Interface edits in a minibinder against LolB

The target is the lipoprotein insertase outer membrane protein LolB, from unclassified Mesosutterella.

Target sequence: MKRRFFLAAAFASLLAGCSALRPPDGERVQRQIEGRFSISVESGGDSRSDRGSFAWTEAEGWQRLDIGHPLAGTLMRLTIYPGRAVFEDGGGKKLEGRSAQALMAEYLGFDFPIAAFRSLLEANAATADSLELQGWDVSVVQRTSQGLPQLVRLRKEPSGGSPLIRATLFIDSRHGYAR

Starting binder: MSYRELYELLKEAEKNGGNLLEVVEEFFEKYGVDSEEVAKLAEFLKQIAKENKEEFPDELDILLDAAIEKYDNQ

Predicted structure:
Amino acid sequence: MKRRFFLAAAFASLLAGCSALRPPDGERVQRQIEGRFSISVESGGDSRSDRGSFAWTEAEGWQRLDIGHPLAGTLMRLTIYPGRAVFEDGGGKKLEGRSAQALMAEYLGFDFPIAAFRSLLEANAATADSLELQGWDVSVVQRTSQGLPQLVRLRKEPSGGSPLIRATLFIDSRHGYAR
Amino acid sequence: MSYRELYELLKEAEKNGGNLLEVVEEFFEKYGVDSEEVAKLAEFLKQIAKENKEEFPDELDILLDAAIEKYDNQ
Repeated sequence: MKRRFFLAAAFASLLAGCSALRPPDGERVQRQIEGRFSISVESGGDSRSDRGSFAWTEAEGWQRLDIGHPLAGTLMRLTIYPGRAVFEDGGGKKLEGRSAQALMAEYLGFDFPIAAFRSLLEANAATADSLELQGWDVSVVQRTSQGLPQLVRLRKEPSGGSPLIRATLFIDSRHGYAR
Repeated sequence: MSYRELYELLKEAEKNGGNLLEVVEEFFEKYGVDSEEVAKLAEFLKQIAKENKEEFPDELDILLDAAIEKYDNQ
């Protein structure tokens, strides 16, 4: 079975990838989560999937989500400040707004509850293994020895012509989090 | 991992219509994602796919890669 690009037609436009994106300067990184993911989108009997990596960085005064691809480097960067957010892709497209979730939805074409999901990835063992987050069914399939999510499955049922979306996340590492 | 465990994993996948993802996740739970057992399973599955000139779905393939990389980095 061979996979193609899915949502990623925009990803193919990246020529200067990571080098085009400027990281916030002067701030000490306090915490970071790194991982990998797969995502599949099913619509009209067609199924498309892709894979990538993510890095979630927290520093004093900002947070940042980087999405990467093994062959193309950083594909998008979402930087979150108090009261505003900035979305950038490797092709030089830049969007600014007050809501990180709204910016990401404009780019992706579907809504994803960024803040709620980040809280889930930081959650201790007291968090349920199955829950619903703003229309997404979430299953924590595996946890680290400290009870933090290690393997997470996401599913959003089709609605109003939207596709079925499934994602699997594997957390590779955490830095700056409690043991 | 014993040859018997690998053989049983393949039989389970065949019985479930090729649902290797569920079997791999079961191994993650039983042995731990950073275990030698899971890394050896992942290497075995990727070798079989290579010999048959096949590719796994992305969802499974990222987990196999993660298992191998975690073990290699220990």

All structures and effects described here are computed predictions, not measurements, and real binding may differ.

1. The starting binder is the first template, the best design so far on which edits are made. This design has asparagine in place of Asp65, which forms a salt bridge with target Arg51, and histidine in place of Lys70, which rests on target Phe170. The predicted loss is large, and no reliable bound arrangement emerges. Removing a negative charge beside the arginine may contribute, but the two edits cannot be separated.

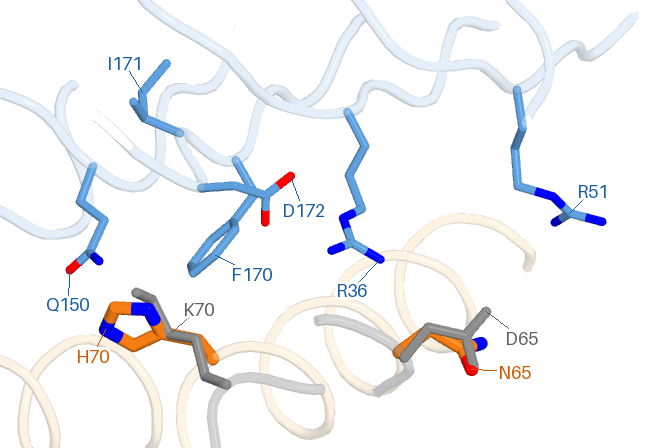
Asn65 and His70 near target Arg51 and Phe170, with old side chains gray, new ones orange and target residues blue. Only one of the repeated predictions is pictured each time, with dashes for its possible hydrogen bonds; only those that persist from model to model count as bonds in the text.

2. Methionine goes in place of Ala66, which lies against target Arg36 and Phe170, and glycine in place of Glu69, which pairs with target Arg36. These edits are predicted to weaken binding greatly, leaving the binder's position uncertain. Methionine may crowd a close contact, while glycine removes a charge and could loosen the fourth helix.

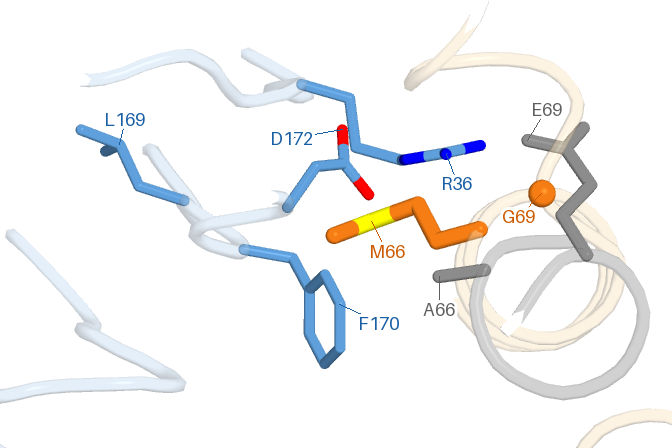
Met66 and Gly69, laid onto the template's pose, near target Arg36 and Phe170.

3. The second helix receives arginine in place of Glu25 and aspartate in place of Glu29. Glu25 pairs with target Arg153 and makes a backbone hydrogen bond with target Gln142, which Glu29 only grazes. The predicted effect is strongly negative, with no dependable contacts to examine. Repulsion between the new arginine and target Arg153 is one possible cause.

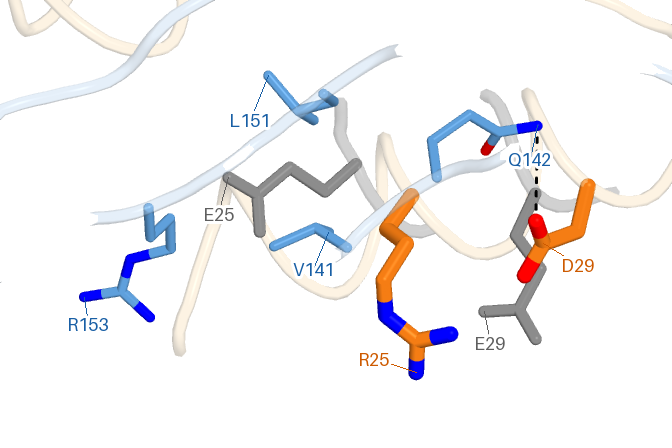
Arg25 and Asp29 near target Gln142 and Arg153.

4. This design has leucine in place of Phe28, glutamate in place of Asp61 and threonine in place of Asp65. Phe28 leans on target Gln142, and both aspartates pair with target Arg51. A large predicted loss follows, and the complex is poorly defined. As in design 1, position 65 loses its charge, though the other edits could also matter.

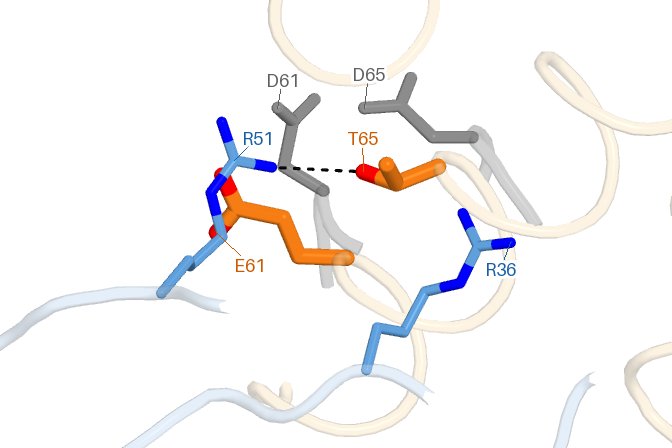
Glu61 and Thr65 near target Arg36 and Arg51.

5. The edits are methionine in place of Glu29, glutamate in place of Asp58 and aspartate in place of Glu69. Glu29 brushes target Gln142, and Glu69 pairs with target Arg36. Asp58 hydrogen-bonds to target Ser49 and the backbone of target Asp50, lying against that like-charged residue and target Arg51. Binding is predicted to weaken sharply, with no clear placement. A longer acid at position 58 may lose the hydrogen bonds while keeping the repulsion.

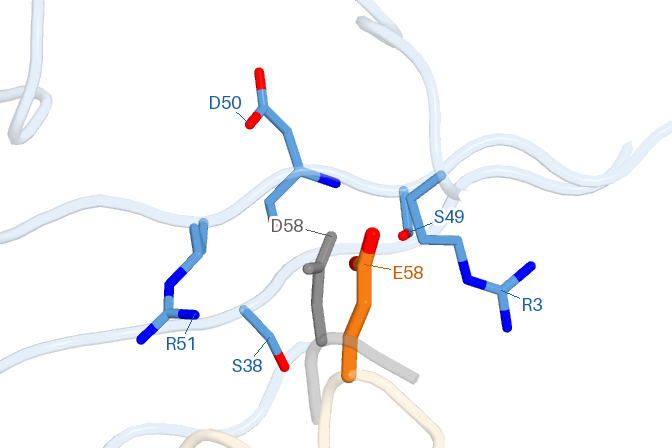
Glu58, laid onto the template's pose, near target Ser49, Asp50 and Arg51.

6. Threonine goes in place of Glu29, at the edge of target Gln142; glutamine in place of Asp58, on target Ser49 to Arg51; and isoleucine in place of Ala66, on target Arg36 and Phe170. The predicted loss is large, and the binder finds no convincing position. Branched isoleucine may fit poorly where alanine sits, although its share is unknown.

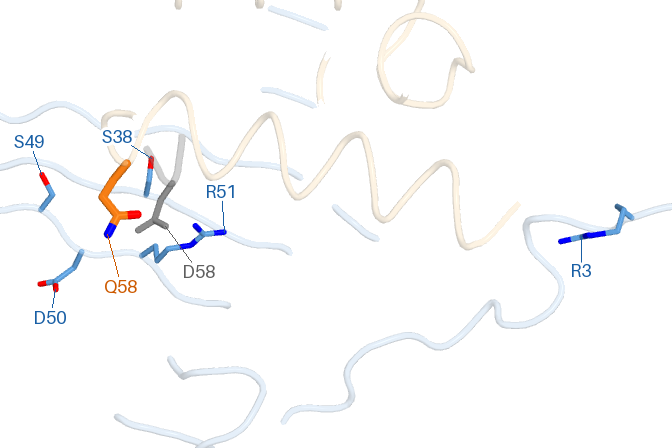
Gln58 near target Ser49, Asp50 and Arg51.

7. This design has lysine in place of Glu29, valine in place of Pro57 and leucine in place of Ala66. Glu29 skims target Gln142, Pro57 lies in a loop without a stable contact, and Ala66 meets target Arg36 and Phe170. The predicted effect is negative. Leu66 keeps both neighbours, Val57 grazes target Arg166, and Lys29 has no lasting partner. The binder shifts: its Glu14 and Glu55 reach target Arg153 and its Leu21 meets target Phe170, while its Glu25 and Phe28 lose their contacts. Added bulk at position 66 may drive the shift.

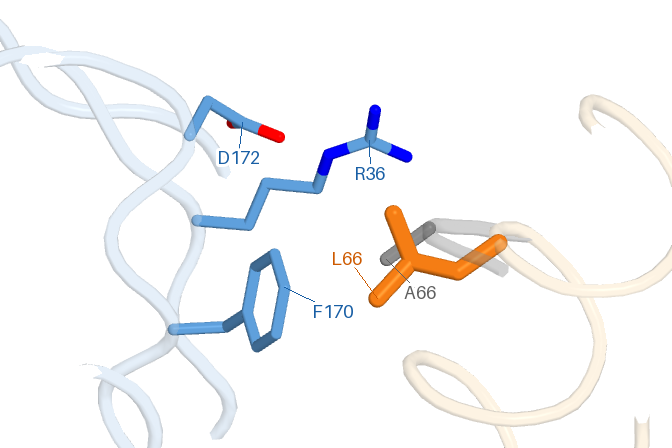
Leu66 near target Arg36 and Phe170.

8. The fourth helix takes serine in place of Asp58, leucine in place of Asp61 and phenylalanine in place of Ala66. On the target, the old residues respectively contact Ser49 to Arg51, pair with Arg51, and rest on Arg36 and Phe170. The combination is predicted to weaken binding greatly. No trustworthy arrangement results, so crowding by the new ring is only a plausible explanation.

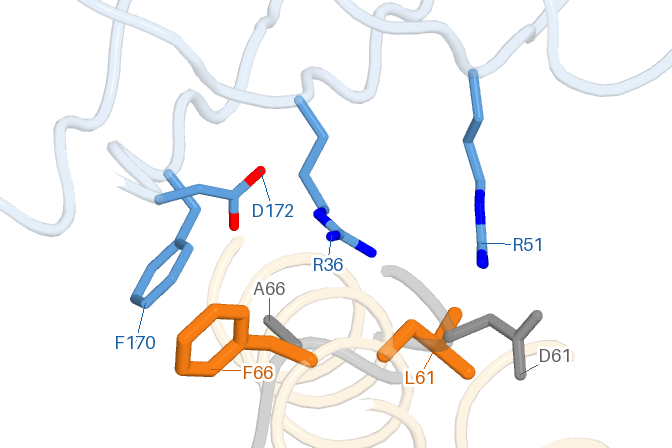
Leu61 and Phe66 near target Arg36, Arg51 and Phe170.

9. The edits are lysine in place of Glu29, alanine in place of Glu59 and valine in place of Ile62. Glu29 lightly contacts target Gln142, Glu59 hydrogen-bonds to target Thr168, and Ile62 nestles among target Arg36, Phe37, Ser38 and Arg51. A large predicted loss results, with the binding mode unresolved. The shorter side chains probably give up a hydrogen bond and some central packing.

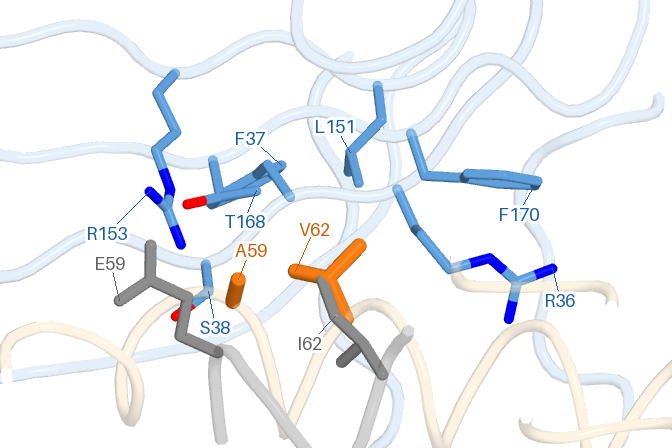
Ala59 and Val62 near target Arg36, Phe37, Ser38 and Thr168.

10. Valine goes in place of Glu25, a partner of target Gln142 and Arg153, and asparagine in place of Glu69, a partner of target Arg36. The edits are predicted to weaken binding. Val25 only brushes target Val141, and Asn69 hardly reaches target Arg36 and Asp172. Trading salt bridges for glancing contacts is the likely cost.

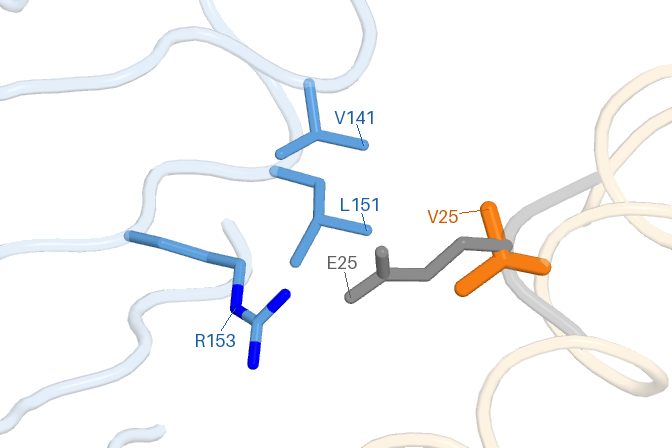
Val25 near target Val141, Leu151 and Arg153.

11. This design combines arginine in place of Glu25, which contacts target Gln142 and Arg153, with glutamate in place of Asp58, which lies along target Ser49 to Arg51. The predicted effect is strongly negative, and the placement is unreliable. Both edits recur from designs 3 and 5, and each may set like charges close together, but neither is tested alone.

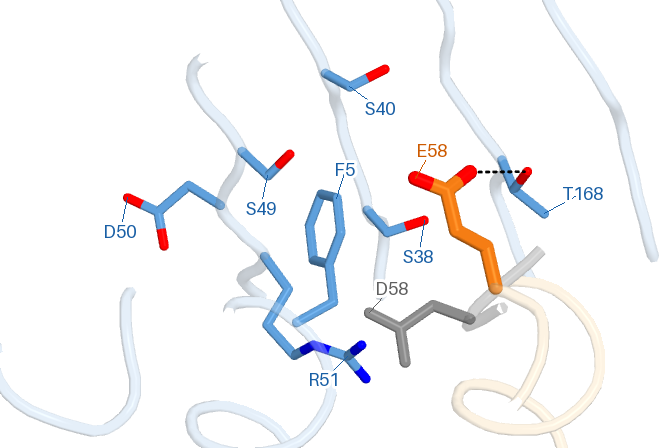
Glu58 near target Ser49, Asp50 and Arg51.

12. The edits are aspartate in place of Glu29, tyrosine in place of Val33 and threonine in place of Asp65. Glu29 grazes target Gln142, loop residue Val33 sits against target Gln150 and Phe170, and Asp65 pairs with target Arg51. Predicted binding falls steeply, leaving no well-defined complex. A neutral position 65 is again a suspect, as is tyrosine's bulk.

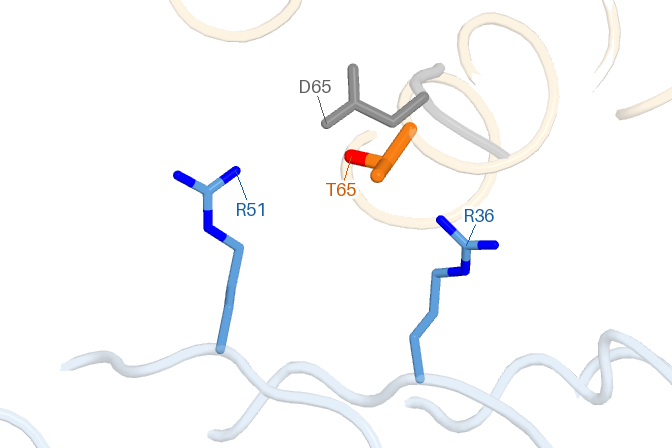
Thr65 near target Arg36 and Arg51.

13. Arginine goes in place of Glu29, which scarcely meets target Gln142, and isoleucine in place of Glu69, which pairs with target Arg36. The predicted loss is large. The binder docks differently, with Arg29 lacking a stable partner. Ile69 makes a backbone hydrogen bond with target Arg36 and lies against target Arg36, Phe37, Ser38, Thr168 and Phe170. The acid may help align the helix in a way that this nonpolar packing cannot replace.

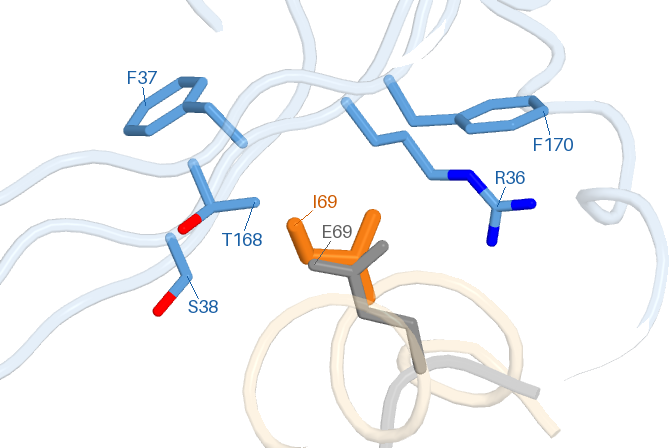
Ile69 near target Arg36, Thr168 and Phe170, with the template laid onto the new pose.

14. This design has aspartate in place of Glu29, on the fringe of target Gln142, and histidine in place of Glu59, which touches and hydrogen-bonds to target Thr168. Binding is predicted to weaken greatly, and no arrangement is credible. Histidine may lack the reach and charge that suit this arginine-rich surface, consistent with design 9.

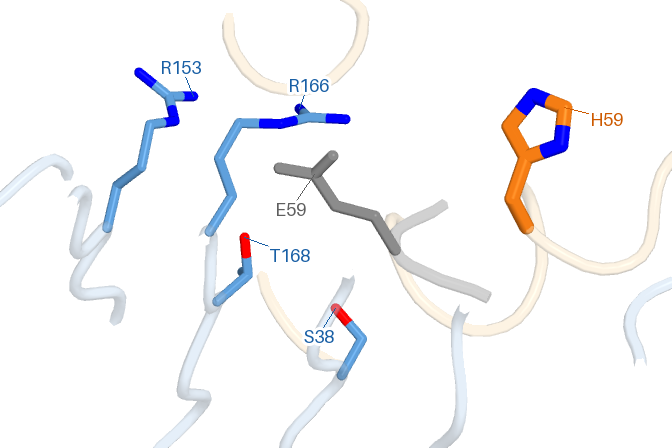
His59, laid onto the template's pose, near target Arg153, Arg166 and Thr168.

15. Alanine goes in place of Glu25, which engages target Gln142 and Arg153, and serine in place of Ala66, which rests on target Arg36 and Phe170. The predicted effect is strongly negative, with the binder's location in doubt. An unreplaced salt bridge or a hydroxyl against the aromatic ring could be responsible.

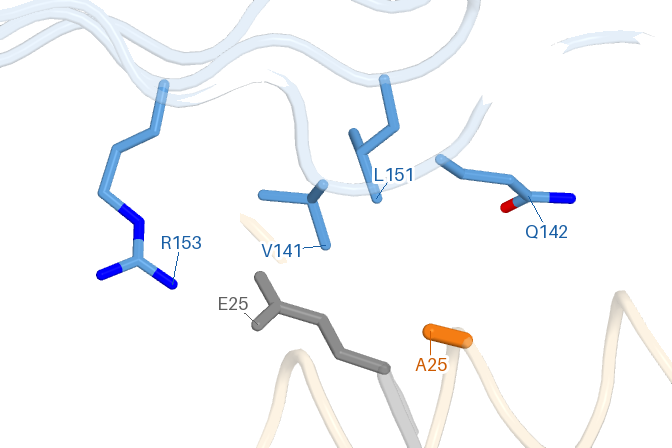
Ala25 near target Gln142 and Arg153.

16. The template, still the starting binder, receives arginine in place of Glu55, alanine in place of Asp58 and aspartate in place of Glu69. Glu55 has no regular target partner, Asp58 hydrogen-bonds to target Ser49 and Asp50 despite the latter's like charge, and Glu69 pairs with target Arg36. The result is a predicted gain, and this design becomes the template. Ala58 lies along target Ser49 to Arg51, with a backbone hydrogen bond to the serine. Asp69 keeps the salt bridge, and Arg55 makes no lasting contact. The binder shifts, bringing its Phe44 onto target Val141, Leu151 and Arg153 and releasing the contacts of its Glu25 and Phe28. Relief of repulsion from target Asp50 and the new aromatic packing may explain the gain, though no edit is isolated. Asp69 also appears in design 5, so it does not ensure a gain.

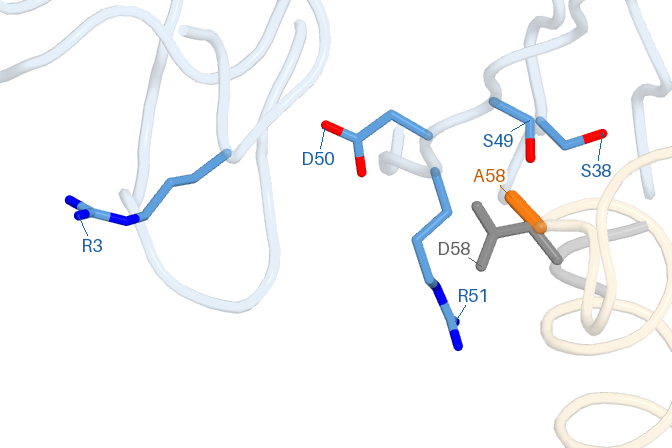
Ala58 near target Ser49, Asp50 and Arg51.

17. The new template takes tyrosine in place of Asp61 and glycine in place of Asp65, both salt-bridge partners of target Arg51. A large predicted loss follows, without a reliable complex. The arginine is probably left without an acidic partner, and glycine may also destabilize the helix.

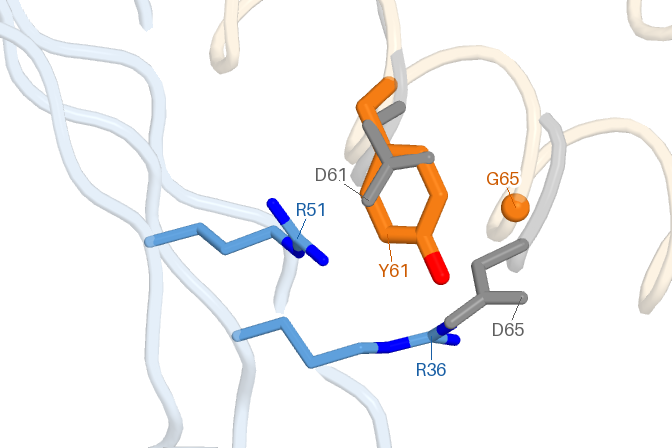
Tyr61 and Gly65 near target Arg36 and Arg51.

18. On the same template, glutamate goes in place of Asp65, which pairs with target Arg51, and phenylalanine in place of Ala67, which has no consistent target contact. The pair is predicted to strengthen binding, and both edits are kept. Glu65 preserves the salt bridge, and Phe67 settles against target Leu151 and Phe170. Binder Glu37 gains a hydrogen bond to target Gln142, binder Glu51 pairs with target Arg166, and binder Leu63 replaces binder Ile62 against target Thr168. Binder Ala58 and Asp61 lose their packing and salt bridge, respectively, with target Arg51. The ring plausibly covers a nonpolar patch beyond alanine's reach, although the longer acid may contribute too.

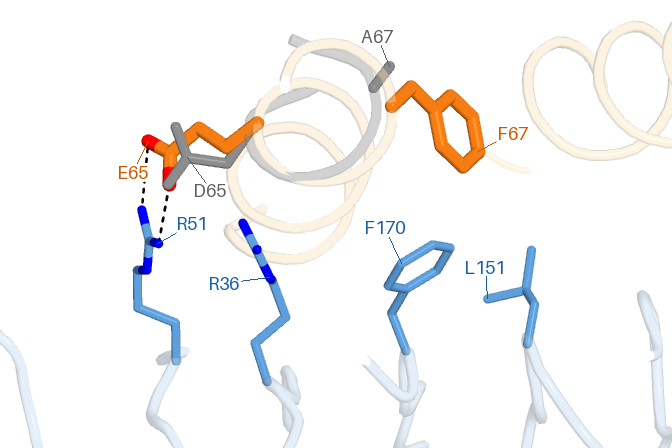
Glu65 and Phe67 near target Arg51, Leu151 and Phe170.

Design 18 is the best overall, with a large predicted gain over the starting binder and a confidently modelled interface. It carries Arg55, Ala58 and Asp69 from design 16, together with Glu65 and Phe67.

Final binder: MSYRELYELLKEAEKNGGNLLEVVEEFFEKYGVDSEEVAKLAEFLKQIAKENKERFPAELDILLEAFIDKYDNQ

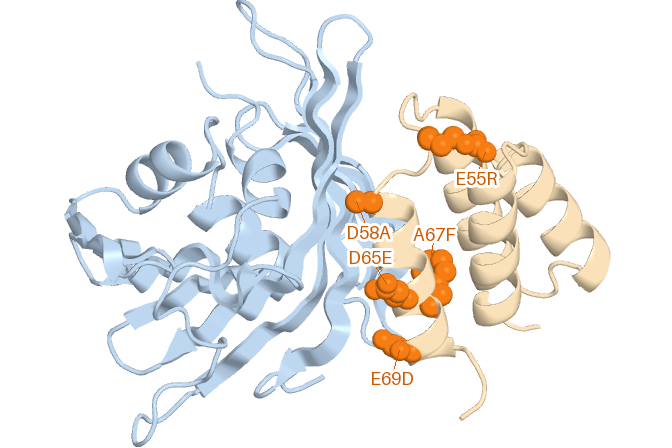
The whole final complex, with the target pale blue, the binder pale orange and side chains that differ from the start as orange spheres.

The predictions favor a binder that lays its fourth helix across LolB's strands and meets their arginines with acids. Binder Glu65 pairs with target Arg51, binder Asp69 with target Arg36, and binder Glu59 with target Arg153 while hydrogen-bonding to target Thr168. Either acid can form the bridge at positions 65 and 69, whereas the bridge from position 61 appears dispensable. From the third helix, binder Glu51 reaches target Arg153 and Arg166.

Among these charges, the predictions favor nonpolar side chains sized to their sites: isoleucine at binder position 62 against target Arg36 to Ser38, alanine at 66 against target Arg36 and Phe170, and alanine at 58 beside target Asp50. Larger groups belong around target Leu151, where binder Phe44, Leu63 and Phe67 gather. Polar contacts complete the interface, with binder Glu37 and Tyr71 on target Gln142, binder Lys53 on target Glu42, and binder Glu54 on target Ser49.

The predictions argue against removing the acids at binder positions 59, 65 and 69, placing a larger or polar residue at 66, or lengthening the side chain at 58. Because every design combines edits, these preferences are inferred from recurring patterns and modelled contacts.